The target was RNA polymerase subunit sigma-70 from Bacteroidota.

Target sequence: MLLTEPEIIKKAAAGDRSAFRMLVETHQRFVYTVAFRVLNNTNDAEDATQETFIRLWKNLPRYKAEIKLSTWLYRIVTNICLDLLKSAHYKRNRMTLDIVKQTNEIHARSADGIMQLHDLTKAVEEAAAQLPHVQKIIFVLRDLQGLSPEEVSSVLETSEKKIKSNLYHARIAIGKYLKQHYQVQNLTEL

Starting minibinder, 63 residues: MRKLSKIEKILLAIDLGHDFLDDEEFMDLDFDDESIKKAIKKAIKKNPKLKKEYEDFLEDDDD

Predicted complex (target, then binder):
């Protein structure tokens, strides 16, 4: 018999480790995806993903169904990522290595000059890596993950007005970066 | 009917917002299909030469 997600959450909140493992298996991919899009580093994203589920386990008995589990997971992973990005050690060690590597890979194009969807995705992610931390997180949640302004407001506990303003600046900066990096006047040329 | 990937919608919306919408309109632009279609129609109204470039994105979704 298949359990519903609310039933699985209830069992996990009561300490059932097999039920919790099912929650991890269902959600780990999107948590990792968010972490990687924010951190731009495989090892840091794996660590943030693991820490996210450790914190979920500890707090799951307090879970209330009025808030979706995915919203809780977004809150946890984005807070972990933001704290890591703000550390002086991460700024010094991570930005130089990953950005240089991504830039070199993006210069490679197919024989006909048309970027494949995979390469286009990596180009947008590289451009987002140049953003101030809050703008990057808002762009990732709104545009890459598809959360509504209301959902992002709940995740980041900030006003929709601030979300819209930060997203506006993020989109302009991404467009400028891509147009300069690929020497195009319009992004549809890519 | 041509369907756009999420990344292609983002890039299209950025171009439309930067080149054809004022700052207030761009600030409010969402990446859902209806918002993008509305922005395209507005851009064509301001510059009819764009119709050839963007008309494929305005086709009916239910074909």
């Amino acid at each position: 018999m298949l359990l519903t997600e609310p039933e699985i959450i209830k069992k996990a909140a009561a300490g059932d480790r097999s039920a919790f493992r099912m929650l991890v298996e269902t959600h780990q991919r999107f948590v990792y995806t968010v972490a990687f899009r924010v951190l731009n580093n495989t090892n840091d994203a794996e660590d943030a993903t693991q820490e996210t589920f450790i914190r979920l386990w500890k707090n799951l008995p307090r879970y209330k169904a009025e808030i979706k589990l995915s919203t809780w997971l977004y809150r946890i992973v984005t807070n972990i990522c933001l704290d890591l990005l703000k550390s002086a050690h991460y700024k010094r060690n991570r930005m130089t290595l990953d950005i240089v590597k991504q830039t070199n890979e993006i210069h490679a194009r197919s024989a006909d000059g048309i970027m494949q969807l995979h390469d286009l995705t990596k180009a947008v992610e590289e451009a987002a890596a140049q953003l101030p931390h809050v703008q990057k997180i808002i762009f990732v949640l709104r545009d890459l993950q598809g959360l509504s302004p209301e959902e992002v407001s709940s995740v980041l506990e900030t006003s929709e007005k601030k979300i819209k303003s930060n997203l506006y600046h993020a989109r302009i900066a991404i467009g400028k970066y891509l147009k300069q990096h690929y020497q195009v006047q319009n992004l549809t040329e890519l | 009917m041509r369907k756009l990937s999420k990344i292609e919608k983002i890039l299209l919306a950025i171009d439309l917002g930067h080149d054809f919408l004022d700052d207030e309109e761009f600030m409010d632009l969402d990446f859902d299909d209806e918002s993008i279609k509305k922005a395209i129609k507005k851009a064509i109204k301001k510059n009819p030469k764009l119709k050839k470039e963007y008309e494929d994105f305005l086709e009916d979704d239910d074909d």

All structures and binding effects described here were computed, and none was measured.

## Variant 1

Glu8→Asp and Asp19→Asn, both in the binder's first helix, lowered predicted affinity relative to the starting design. Glu8 had only grazed target Leu120, and Asp19 target Lys179 and Asn186. The variant could not be placed reliably on the target, leaving no new contacts to compare. Aspartate's weaker helix preference at position 8, or the loss of negative charge near target Lys179, may have contributed. Both edits were dropped.

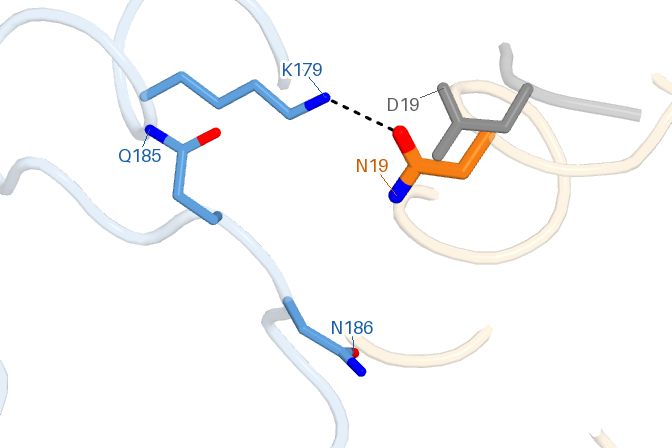
Asp19→Asn near target Lys179 and Asn186, with the old side chain gray, the new one orange and target residues blue. In every panel, a dashed line is a polar contact in that particular model; the text follows the consensus of the predictions, so the two can differ.

## Variant 2

With Asp23→Lys in the second helix, the binder was predicted to bind more tightly. Aspartate had hydrogen-bonded to target Tyr168 and rested against it, whereas lysine kept only the packing. The hydrogen bond thus seemed dispensable, and lysine's long aliphatic stem may have suited the aromatic ring better. This variant became the running best.

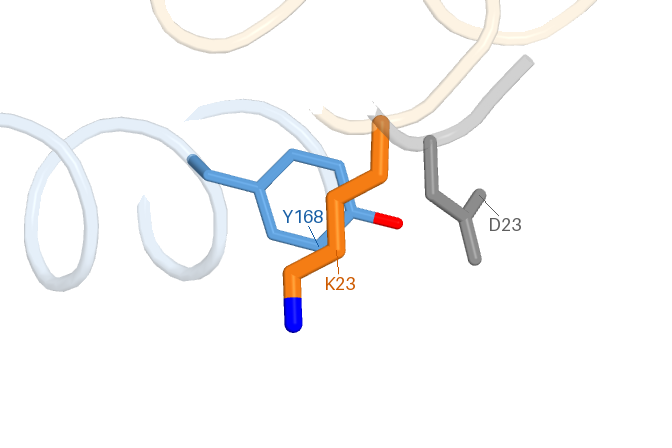
Asp23→Lys beside target Tyr168.

## Variant 3

Glu8→Gln and Ile14→Leu, in the first helix, together increased predicted affinity. Position 8 still brushed target Leu120, and position 14 still lay against target Arg171 and Leu187. Elsewhere, binder Asp19 gained a salt bridge to target Lys179, while binder Ile10 lost target Phe139 and Asp143, and binder Leu11 lost target Val124. The contacts did not clearly explain the gain, though leucine's stronger helix preference may have helped. Both edits were carried forward.

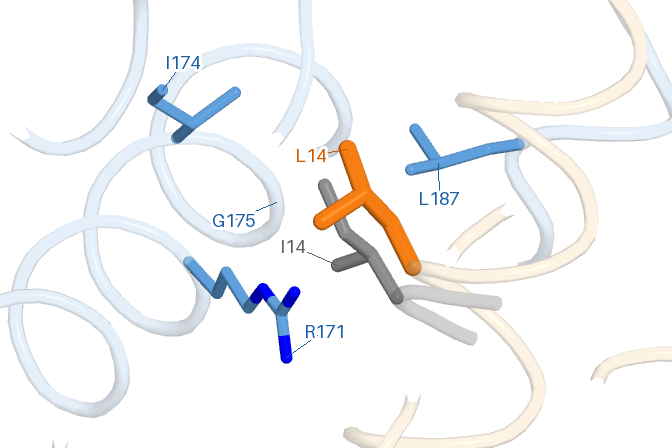
Ile14→Leu among target Arg171, Ile174 and Leu187.

## Variant 4

Predicted affinity was far lower with the first-helix edits Leu12→Ile and Asp15→Met. Asp15 had formed a salt bridge with target Lys179 and hydrogen bonds to the backbone of target Leu187 and Thr188. Methionine offered only packing, against target Leu178, Lys179 and Leu187. Ile12 scarcely reached target Thr188, where leucine had rested, and binder Ser5 and Lys6 lost target Leu117 and Leu144, respectively. Losing the polar anchor was a plausible cost, but this variant could not separate the edits. Neither was kept.

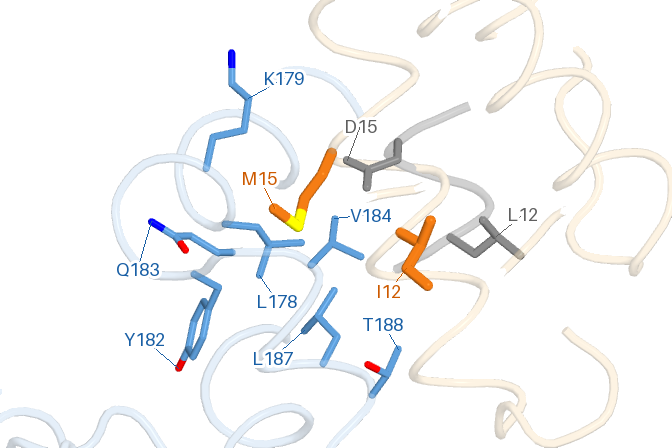
Asp15→Met and Leu12→Ile near target Leu178, Lys179, Leu187 and Thr188.

## Variant 5

Leu11→Ala in the first helix and Phe26→Leu in the second were expected to reduce affinity greatly. Leu11 had sat against target Leu120 and Leu187, and Phe26 against target Tyr168, Arg171 and Ile172. No dependable bound arrangement emerged, perhaps because both helices gave up hydrophobic bulk at once. The running best stayed as it was.

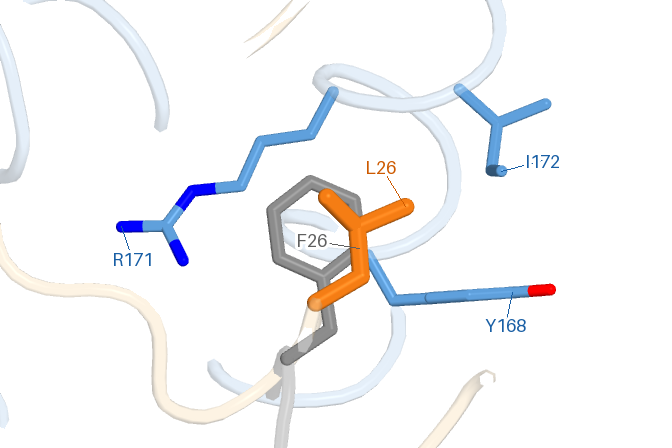
Phe26→Leu with target Tyr168, Arg171 and Ile172.

## Variant 6

Leu29→Asp, in the loop after the second helix, decreased predicted affinity. Aspartate kept the backbone hydrogen bond to target Arg171, and added a salt bridge and backbone hydrogen bond to target Arg142, plus packing against that arginine and target Pro149. However, binder Lys6 left target Leu144 for Asp143 and the like-charged Arg142, and binder Ser5 lost target Leu117. That rearrangement, or the cost of stripping water from a carboxylate, may have outweighed the new bonds. The edit was discarded.

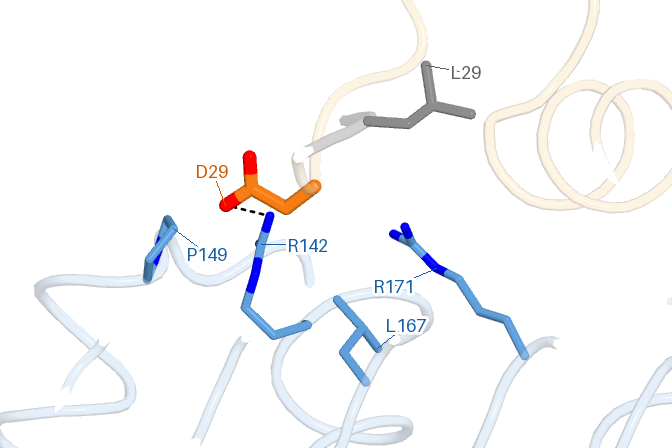
Leu29→Asp near target Arg142, Pro149 and Arg171.

## Variant 7

Leu29→Phe in the same loop, with Glu53→Asp in the fourth helix, gave higher predicted affinity. Phe29 retained the backbone hydrogen bond to target Arg171, while position 53 lost its faint contact with target Asn186. Binder Met27 picked up target Ser165, and the salt bridge from binder Asp19 to target Lys179 disappeared. With no new target packing by the ring, the contacts left the improvement largely unexplained. Both edits joined Gln8, Leu14 and Lys23 in the running best.

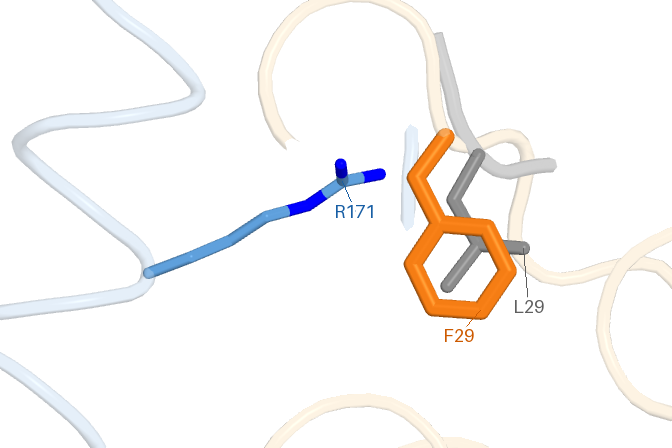
Leu29→Phe beside target Arg171.

## Variant 8

Carrying Leu11→Ala alone, the binder was predicted to bind far more weakly. Leucine had spanned target Leu120 and Leu187, and with alanine there was no trustworthy placement on the target. A methyl group was probably too small to fill this hydrophobic site, so this edit could by itself have accounted for variant 5. Leu11 was retained.

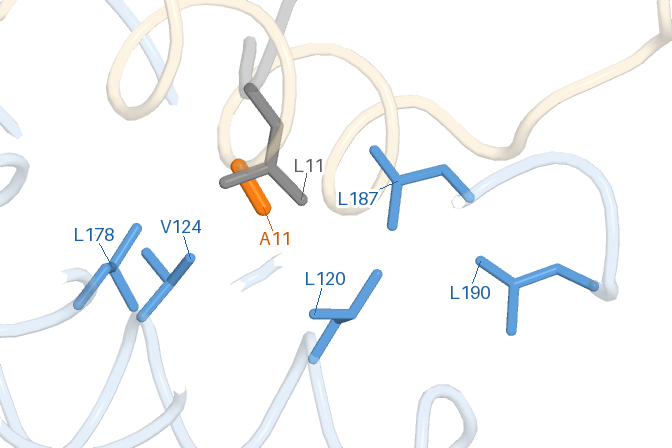
Leu11→Ala among target Leu120, Val124, Leu178 and Leu187.

## Variant 9

On its own, Leu12→Ile decreased predicted affinity sharply. Leu12 had leaned on target Thr188, but the variant did not settle into a reliable complex. Isoleucine is the same size as leucine but branches next to the backbone, which may have spoiled the local fit or strained the first helix. The loss in variant 4 therefore could not be assigned simply to Asp15→Met. The edit was rejected.

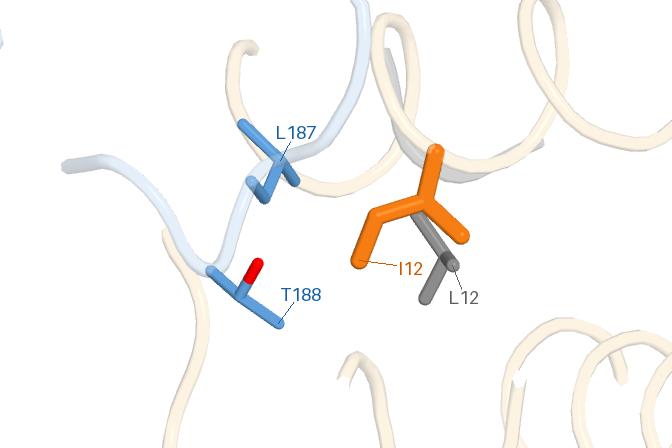
Leu12→Ile next to target Leu187 and Thr188.

## Variant 10

Leu14→Ile and Asp15→Ala made predicted affinity much lower. Position 14 moved from target Arg171 and Leu187 to Ile174. Ala15 still touched target Leu187 but lacked aspartate's hydrogen bonds to the target backbone. Binder Leu11 traded target Leu187 for Val124 and Leu178, and binder Leu12 and Gln8 lost target Thr188 and Leu117, respectively. Since Ile14 had reached the same partners as leucine in the starting design, the missing carboxylate seemed the likelier cause, though it was not isolated. Neither edit was kept.

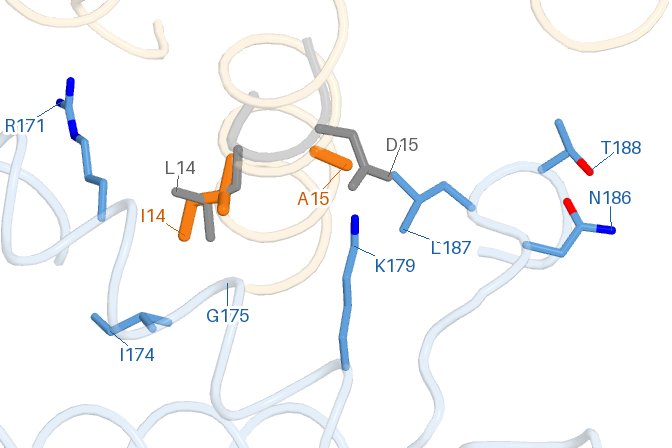
Asp15→Ala and Leu14→Ile with target Arg171, Ile174, Leu187 and Thr188.

## Variant 11

Combining Leu12→Ile with Phe26→Leu was expected to reduce affinity severely. The original side chains had engaged target Thr188 and the target patch of Tyr168, Arg171 and Ile172, respectively, and the variant's position on the target was uncertain. Leu12→Ile had already done comparable damage alone, so little could be inferred about position 26. The running best was unchanged.

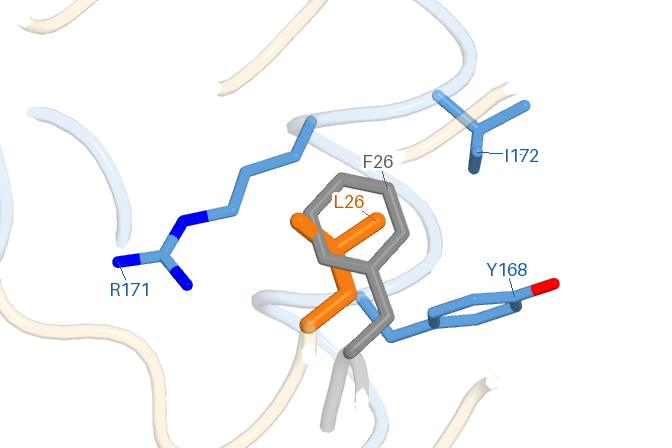
Phe26→Leu beside target Tyr168, Arg171 and Ile172.

## Variant 12

With Lys6→Tyr at the start of the first helix and Phe26→Leu, predicted affinity decreased steeply. Lys6 had lain along target Leu144 and Phe26 on the patch around target Tyr168, but no convincing complex was obtained after the edits. Leucine may have covered that patch less well than a flat ring, or tyrosine may have fitted poorly in place of a flexible lysine. Both edits were dropped.

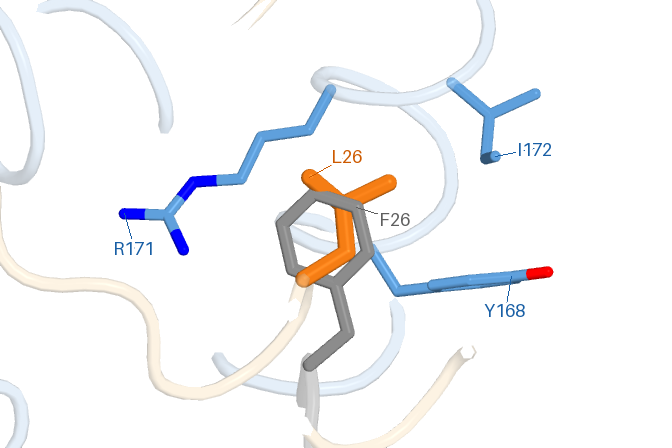
Phe26→Leu and its target neighbors Tyr168, Arg171 and Ile172.

## Variant 13

The variant with His18→Pro, late in the first helix, and Asp56→Ser, in the fourth, was predicted to bind much more weakly. Histidine had only skimmed target Lys179, whereas proline met target Ile172. Position 56 had no lasting target contact in either form. Binder Leu14 gained target Ile174 and binder Tyr54 hydrogen-bonded to target Asn186, but binder Lys6, Ile7 and Gln8 lost target Leu144, Val124 and Leu117, respectively. Proline lacks a backbone amide hydrogen and may have distorted the helix, although a cost from Ser56 was not excluded. Neither edit was carried forward.

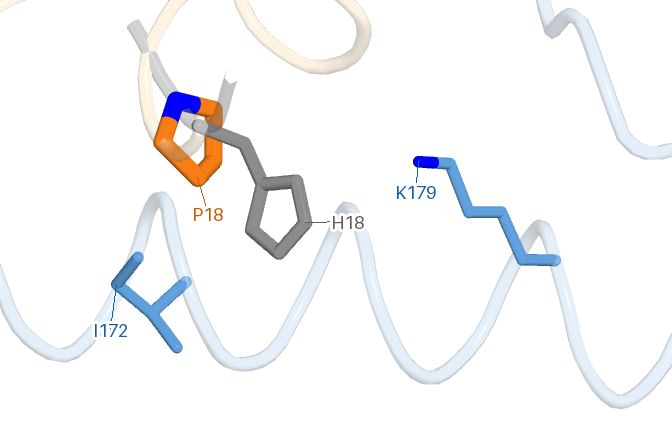
His18→Pro near target Ile172 and Lys179.

## Variant 14

His18→Pro paired with Phe26→Leu left predicted affinity far below that of the running best. His18 had been at the interface's edge near target Lys179, while Phe26 had nestled against target Tyr168, Arg171 and Ile172. The new complex was too uncertain for its contacts to be read. A disturbed helix, reduced aromatic packing or both could have been responsible, and the edits were discarded.

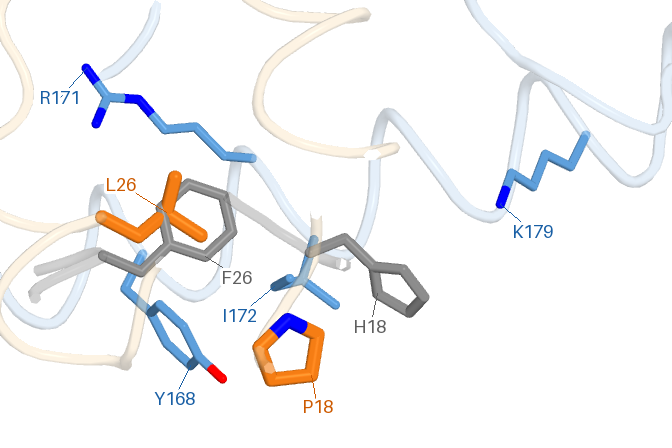
Phe26→Leu and His18→Pro with target Tyr168, Arg171, Ile172 and Lys179.

## Variant 15

Leu11→Ala with the reversion Phe29→Leu brought a large decrease in predicted affinity. Ala11 reached target Leu120 but no longer Leu187, while Leu29 kept the backbone hydrogen bond to target Arg171. The binder shifted: its Gln8, Ile10 and Leu14 gained target Leu120, Phe139 and Ile174, respectively, as its Ser5, Ile7 and Leu12 lost target Leu117, Leu120 and Thr188. Given variant 8, the shortened side chain at position 11 was probably the main cause. Neither edit was kept.

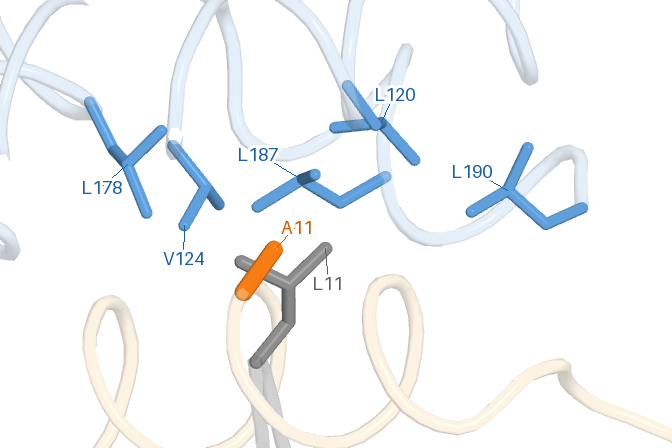
Leu11→Ala near target Leu120, Val124 and Leu187.

## The overall best and what this target wants

Variant 7 was the best design, predicted to bind far more tightly than the start and with a confidently modelled interface. It carried Glu8→Gln, Ile14→Leu, Asp23→Lys, Leu29→Phe and Glu53→Asp.

Final sequence: MRKLSKIQKILLALDLGHDFLDKEEFMDFDFDDESIKKAIKKAIKKNPKLKKDYEDFLEDDDD

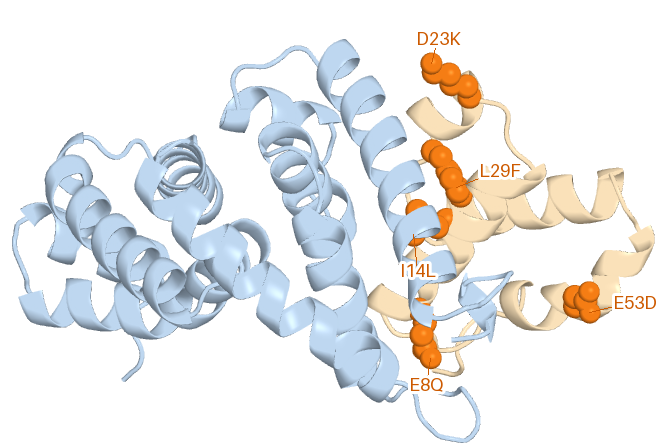
The whole final complex, with the target pale blue, the binder pale orange and side chains that differ from the start as orange spheres.

The predictions favored a hydrophobic face on the binder's first helix: Ile7 against target Leu120, Thr121 and Val124, Leu11 across target Leu120 and Leu187, Leu12 on target Thr188, and Leu14 on target Arg171 and Leu187. The evidence was clearest for leucine at positions 11 and 12, where single edits were very costly. Beside them, binder Asp15 supplied a short carboxylate that hydrogen-bonded to the target backbone.

On the second helix, the favored design set aromatic Phe26 and the long chains of Lys23 and Met27 around target Tyr168. Binder Asp28 and Asp30 paired with target Lys164 and Arg142, and binder Phe31 lay against target Asp143 and Arg171, although these binder positions, like 7 and 27, were never varied.

The predictions argued against alanine at binder position 11, isoleucine at 12 and aspartate at 29, despite its extra contacts. They also disfavored every variant that replaced binder Asp15 or Phe26 or put proline at position 18, though each of those changes was seen only alongside another edit.